Replacements in a minibinder against a four-helix bundle protein from Kuenenia stuttgartiensis

The starting design was a 71-residue minibinder that lay against helices of the Kuenenia stuttgartiensis four-helix bundle protein, using its own first and third helices and a loop. All structures were computed, and every change in binding was a model's prediction rather than a measurement.

Starting design: VPSFFQLYAAWFRYLLERFRENGGAVDLAEARERFDRVMRQYDPDDGAYEPEDADELVESAIATLERLERA

Target: MVRFRFQDMEIWQMAIEIADKLFDIADELDKKRLYRFSEQLRGAGMSMSNNIAEGSGSNSDKEFCQFLNIARRSTFENANILILLQRRSFIDQVTMDSLLEGLDHLCRKITNFQKSLK

A model of the two together, with the target as the first chain:
């Protein structure tokens, strides 16, 4: 099987691991017919890894950084949705806190990676 | 020292409370002023937040509430 370069990147691997957990939550939301939440969460969850992967195929560091900006902003969107889910008791605080910590760590890694491209 | 996401979560919880109290609305200027006040605690060496993102983050948070919290 062909492996793309981005599959070896820590930030992509972190984004995928977080996305897997977000998709599990989205699956539970679908069971409760909370489709507006689940659709938003799937989109925000995919955006992090997709933009890292797409940016890694860029011809320039500037273009790569633009995609990384989108990925970084998606961590905030995921945080918004998770906070709303917890406030409605659709996920517990332990689950939310763990994911927010993961998003925080990913956000820092993306920022540091962007600095290395400059 | 709190992380960016701890500060952000505290602010977003405030925003959600204001949104609900005002019947599904929030004053953008008030939301941004409170965001700036909360972010005075932010350590710029933390690396998770760049100040130039503030407008986008506040607007995005309000948009999220409008999509998912408005009755």
């Amino acid at each position: 099987m062909v492996r793309f370069r981005f599959q070896d990147m820590e930030i992509w691997q972190m984004a995928i691991e977080i996305a897997d957990k977000l998709f599990d939550i989205a699956d539970e939301l679908d069971k409760k017919r909370l489709y507006r939440f689940s659709e938003q969460l799937r989109g925000a969850g995919m955006s992090m890894s997709n933009n890292i992967a797409e940016g890694s195929g860029s011809n320039s560091d500037k273009e790569f950084c633009q995609f990384l900006n989108i990925a970084r902003r998606s961590t905030f969107e995921n945080a918004n949705i998770l906070i709303l889910l917890q406030r409605r008791s659709f996920i517990d605080q332990v689950t939310m806190d763990s994911l927010l910590e993961g998003l925080d760590h990913l956000c820092r890694k993306i920022t540091n990676f962007q600095k290395s491209l400059k | 020292v709190p992380s960016f996401f701890q500060l952000y979560a505290a602010w977003f919880r405030y925003l959600l409370e204001r949104f609900r109290e005002n019947g599904g609305a929030v004053d953008l200027a008030e939301a941004r002023e409170r965001f700036d006040r909360v972010m005075r605690q932010y350590d710029p060496d933390d690396g998770a937040y760049e100040p130039e993102d503030a407008d986008e983050l506040v607007e995005s948070a309000i948009a999220t509430l409008e999509r998912l919290e408005r009755a």

On binder helix 1, F5 sat among target T75, F76, A79, L103, D104 and C107, while F12 and L16 covered a stretch around target I83 and L84. The binder loop at positions 46 to 48 met target C107, R108 and T111. Helix 3 ran past target F76 and N80 and placed binder L68 against target R36, F37, Q40 and L84. Acidic binder residues paired with target R72, R73, R87, R88 and R108. Each design was made from, and compared with, the best one so far, called the template.

Design 1, F12L/R13L, was predicted to impair binding. In helix 1, the smaller L12 still touched target N80 and I83 but no longer reached L84. L13 rested on target I83, escaping the positive charge of R87 but giving up a hydrogen bond to Q86. Binder Y8 also lost its hydrogen bond to target N80. Either replacement could have been responsible.

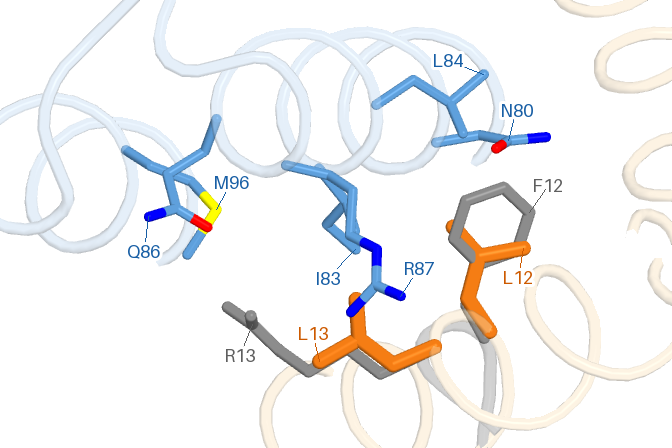
F12L/R13L beside target N80, I83, L84, Q86, R87 and M96, with old side chains gray, new ones orange and target residues blue. Throughout, dashed lines are the polar contacts of just the one model drawn; the text follows the consensus of the predictions, so the two can differ.

Design 2 carried E17R/E50G/T64A, which also impaired predicted binding. The model could not place this binder with confidence, so its contacts were unknown. In the template, E17 had formed a salt bridge with target R87, which an arginine might instead repel. Binder T64 had lain against target N80, and E50 had only grazed T111.

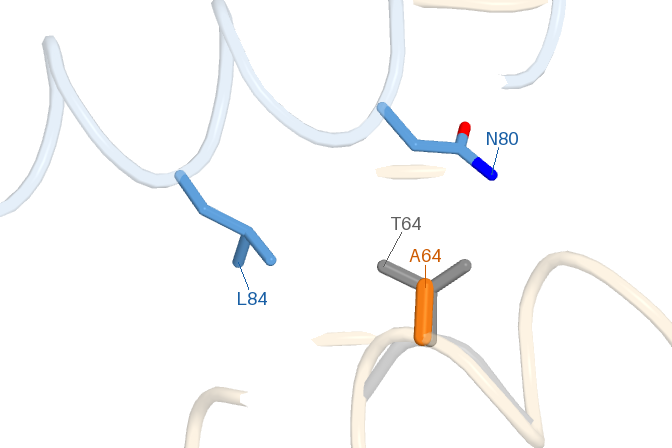
T64A with target N80 and L84.

With E17D/A71R, design 3 was predicted to improve binding and became the template. The shorter aspartate kept the salt bridge to target R87, and the binder's terminal residue made no lasting contact as either alanine or arginine. The contacts did not explain the gain.

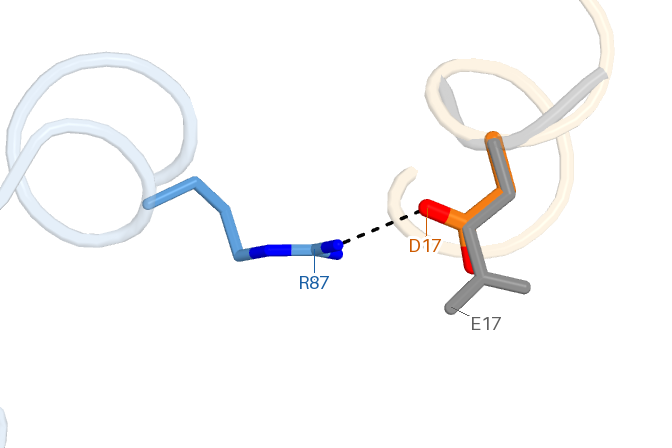
E17D with target R87.

In design 4, F12E/R67K/R70M was predicted to impair binding severely, and no reliable pose emerged. E12 put a charge where a ring had packed on target N80, I83 and L84, plausibly a costly change on a largely nonpolar patch. Binder R67 had bonded to target R36, Q40 and E77, whereas R70 had hardly touched R36. The three effects could not be separated.

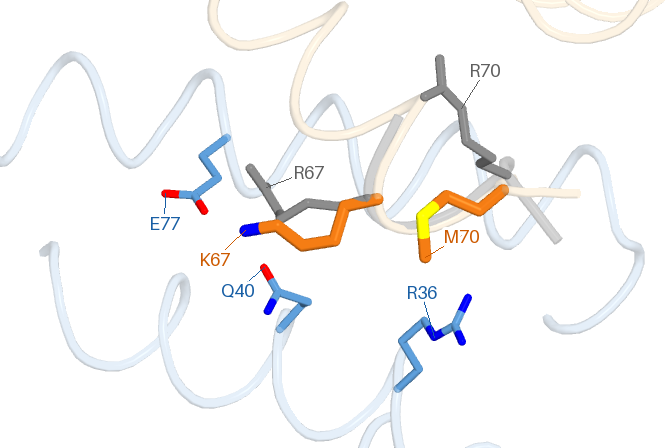
R67K/R70M with target R36, Q40 and E77.

Design 5, R20M/L57E, was expected to impair binding. M20 removed a positive charge near target R87 and R88, and E57 in helix 3 gained a salt bridge to target R73 while still touching F76. Both changes looked favorable electrostatically, but a carboxylate may have been a poor neighbor for the F76 ring.

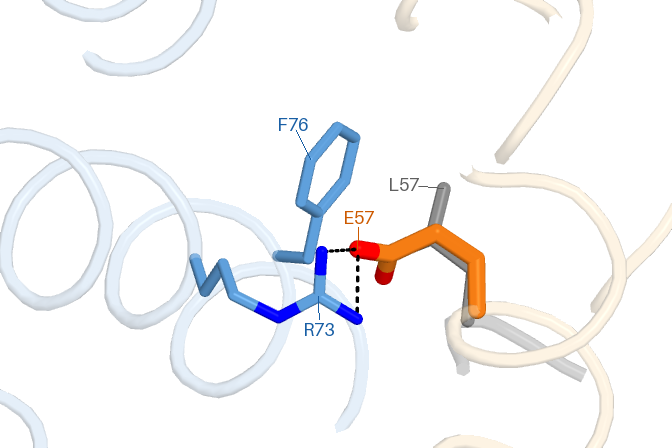
L57E with target R73 and F76.

S3T/D46Q, in design 6, improved predicted binding, and both replacements were carried forward. Binder position 3 brushed target D104 before and after. In the loop, Q46 gave up the salt bridge to target R108 but also removed a negative charge near D104, a relief that may have outweighed the loss. Binder T64 gained a hydrogen bond to target N80.

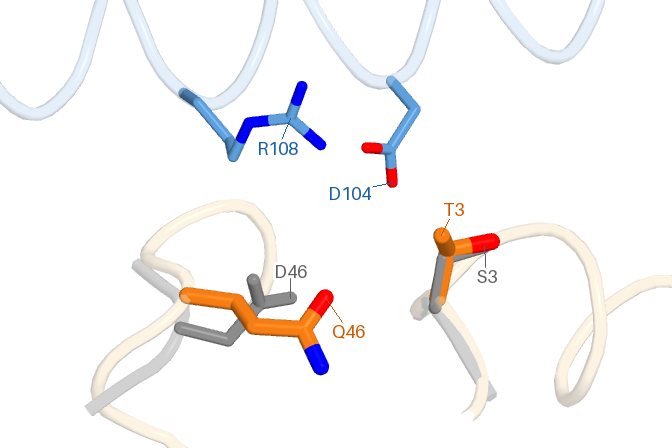
D46Q/S3T with target D104 and R108.

Design 7 combined R13L/R40E and was predicted to impair binding. L13 again exchanged the hydrogen bond to target Q86 for packing on I83. Binder position 40, in helix 2, had no stable contact with either side chain, so suspicion fell on the leucine shared with design 1.

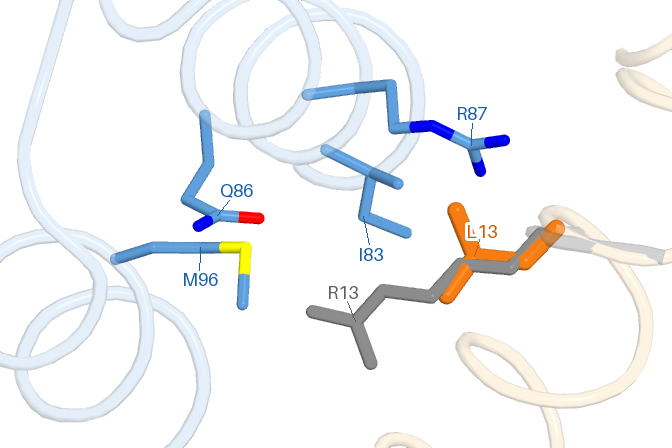
R13L with target I83, Q86, R87 and M96.

For design 8, E50L/A61G, predicted binding was essentially unchanged. L50 in the loop packed on target R72, position 61 stayed at the margin of target N80, and binder S60 gained a hydrogen bond to N80. These additions brought no evident benefit, and the template was retained.

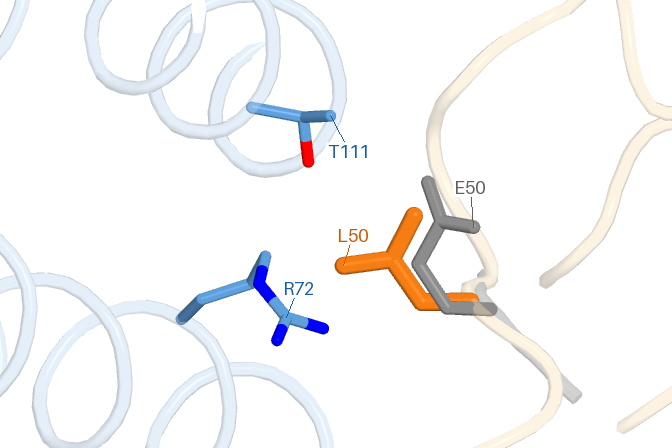
E50L with target R72 and T111.

Design 9, Y8L/L57V/S60G, was predicted to improve binding and became the template. Binder Y8 had hydrogen-bonded to target N80 and packed on N80 and I83, whereas L8 only skimmed F76, A79 and N80. V57 kept its hold on target F76, while G60 and T64 lost their contacts with N80. The gain thus came with fewer contacts; smaller side chains may have let the helices settle more comfortably.

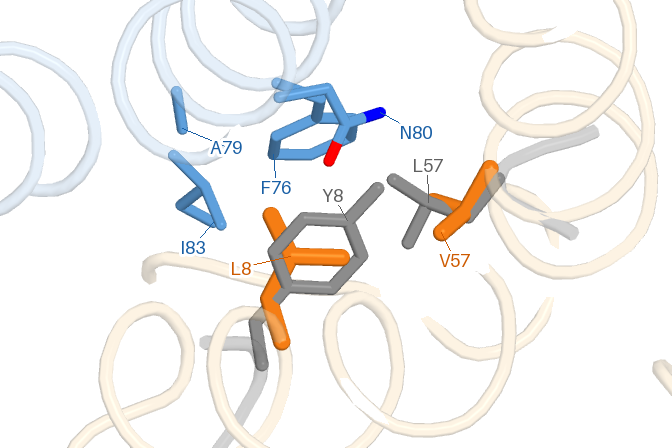
Y8L/L57V with target F76, A79, N80 and I83.

F5H/A48L, in design 10, greatly impaired predicted binding. H5 made a hydrogen bond to target D104 but lost the phenylalanine's packing on T75 and A79. The bulkier L48 reached target F76, D104 and R108 as well as C107, while neighboring binder G47 lost its backbone hydrogen bond to T111. A polar ring in a mostly hydrophobic pocket, a displaced loop, or both could have accounted for this.

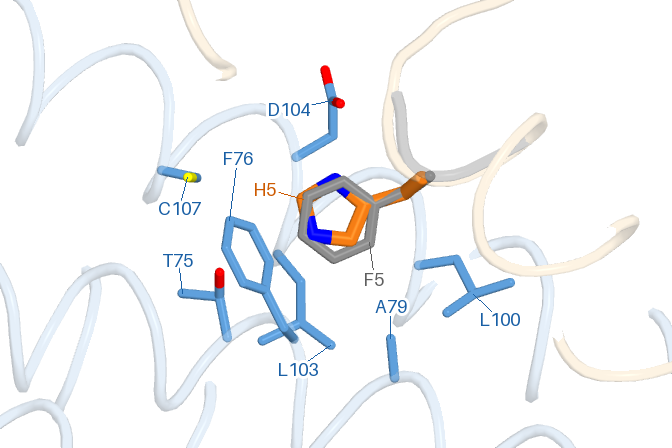
F5H with target T75, F76, A79, L100, L103, D104 and C107.

Design 11, R13Y/D53W, left predicted binding about the same and was not kept. Y13 removed a positive charge near target R87, packed on I83 and R87, and hydrogen-bonded to Q86. W53 traded salt bridges with target R72 and R73 for packing on R72, F76 and T111, and the binder loop lost contacts with C107 and T111. Gains and losses may have cancelled.

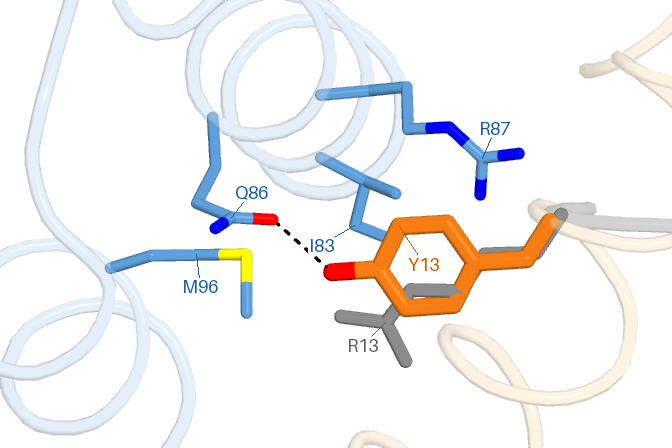
R13Y with target I83, Q86, R87 and M96.

In design 12, D17K/A48V/L68A was predicted to impair binding heavily, leaving no trustworthy pose. K17 reversed the charge facing target R87, V48 added bulk beside C107, and A68 removed most of a side chain that had packed on R36, F37, Q40 and L84. Any of these might have contributed.

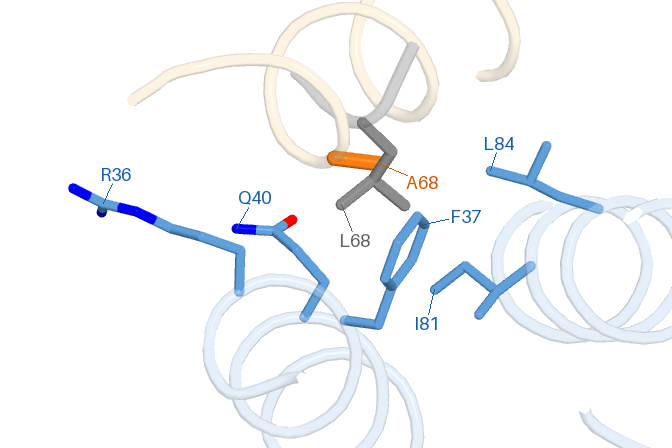
L68A with target R36, F37, Q40, I81 and L84.

Design 13, F12R/T64I/E69F, was also expected to impair binding greatly, and its placement was uncertain. F69 could not form the glutamate's salt bridge with target R88, and I64 enlarged a residue lying close to E77, N80 and I81. As in design 4, a charge replaced the binder F12 ring, which suggested that the surface around target I83 preferred a nonpolar partner.

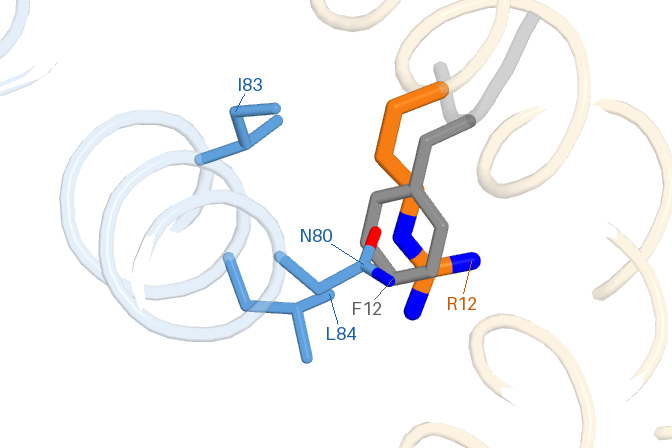
F12R with target N80, I83 and L84.

V1P/A10K, in design 14, was predicted to improve binding and was adopted into the template. Neither the binder's first residue nor position 10 in helix 1 made steady contact with the target, although binder T64 regained its packing on target N80. Any benefit was presumably indirect.

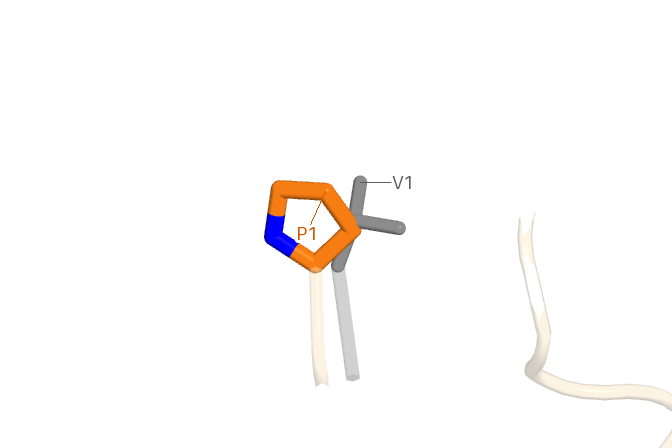
V1P, with no target residue near enough to be drawn.

Design 15, D17A/E56Y/R67D, made little difference to predicted binding, and the template stood. A17 lost the salt bridge to target R87, and Y56 packed on R73 as the glutamate had. D67 kept the backbone hydrogen bond to target R36 but lost the bonds to Q40 and E77. These polar side-chain contacts therefore seemed dispensable, at least in this combination.

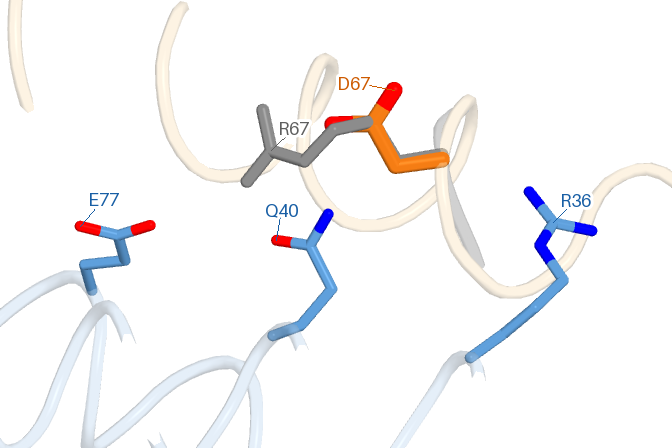
R67D with target R36, Q40 and E77.

With V38I/R40E, design 16 showed no appreciable change in predicted binding and was set aside. Both positions lay in binder helix 2, without steady target contacts. The tolerance of R40E here strengthened the inference that R13L had been the liability in design 7.

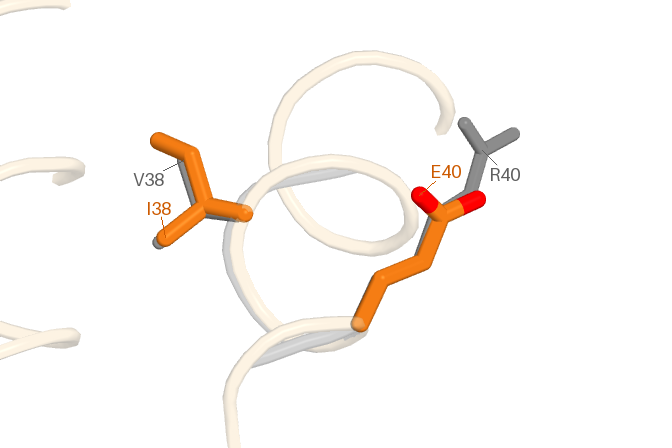
V38I/R40E, with no target residue near enough to be drawn.

Design 17, D17E/E59A, was predicted to bind about as well as the template and did not displace it. Binder E17 only grazed target R87, where aspartate had formed a salt bridge, and position 59 stayed out of contact. Again, that bridge appeared to matter little.

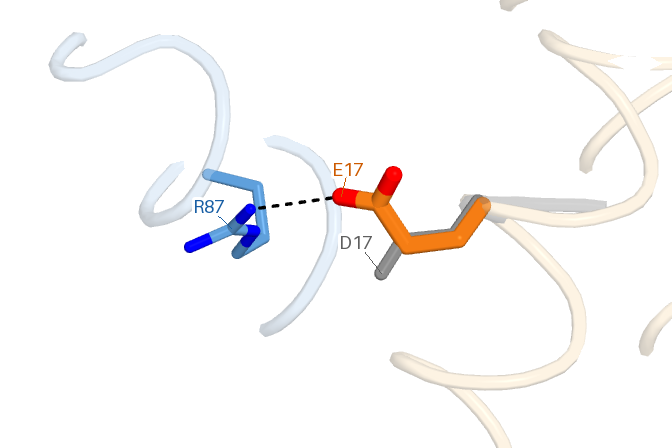
D17E with target R87.

The best overall was design 14, which carried V1P/S3T/Y8L/A10K/E17D/D46Q/L57V/S60G/A71R. It had a confidently modelled interface and was predicted to bind far better than the starting design.

Final design: PPTFFQLLAKWFRYLLDRFRENGGAVDLAEARERFDRVMRQYDPDQGAYEPEDADEVVEGAIATLERLERR

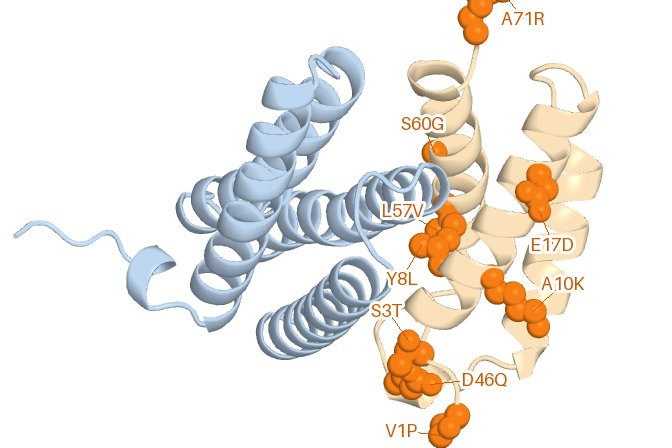
The final complex, with the target pale blue, the binder pale orange and side chains that differ from the start as orange spheres.

The predictions favored a binder anchored by nonpolar side chains: F5 in the pocket around target F76, A79, L103 and C107; F12 and L16 along target I83 and L84; a modest hydrophobic residue at position 57 on target F76; and L68 against target F37 and L84. They also favored a small residue at binder position 48, with G47 bonded to target T111, neutral glutamine at 46 near target D104, and smaller side chains at 8 and 60 near target N80. Because replacements were made in groups, each of these preferences remained an inference.

The target's arginines generally suited acidic partners, but the salt bridges from binder positions 17, 46, 53 and 67 could each be lost without a predicted penalty in at least one combination. The features to avoid were those seen only in designs with poorer predicted binding: histidine at binder position 5, a charge or leucine at 12, leucine at 13, a positive charge at 17 facing target R87, added bulk at 48, glutamate at 57 and alanine at 68.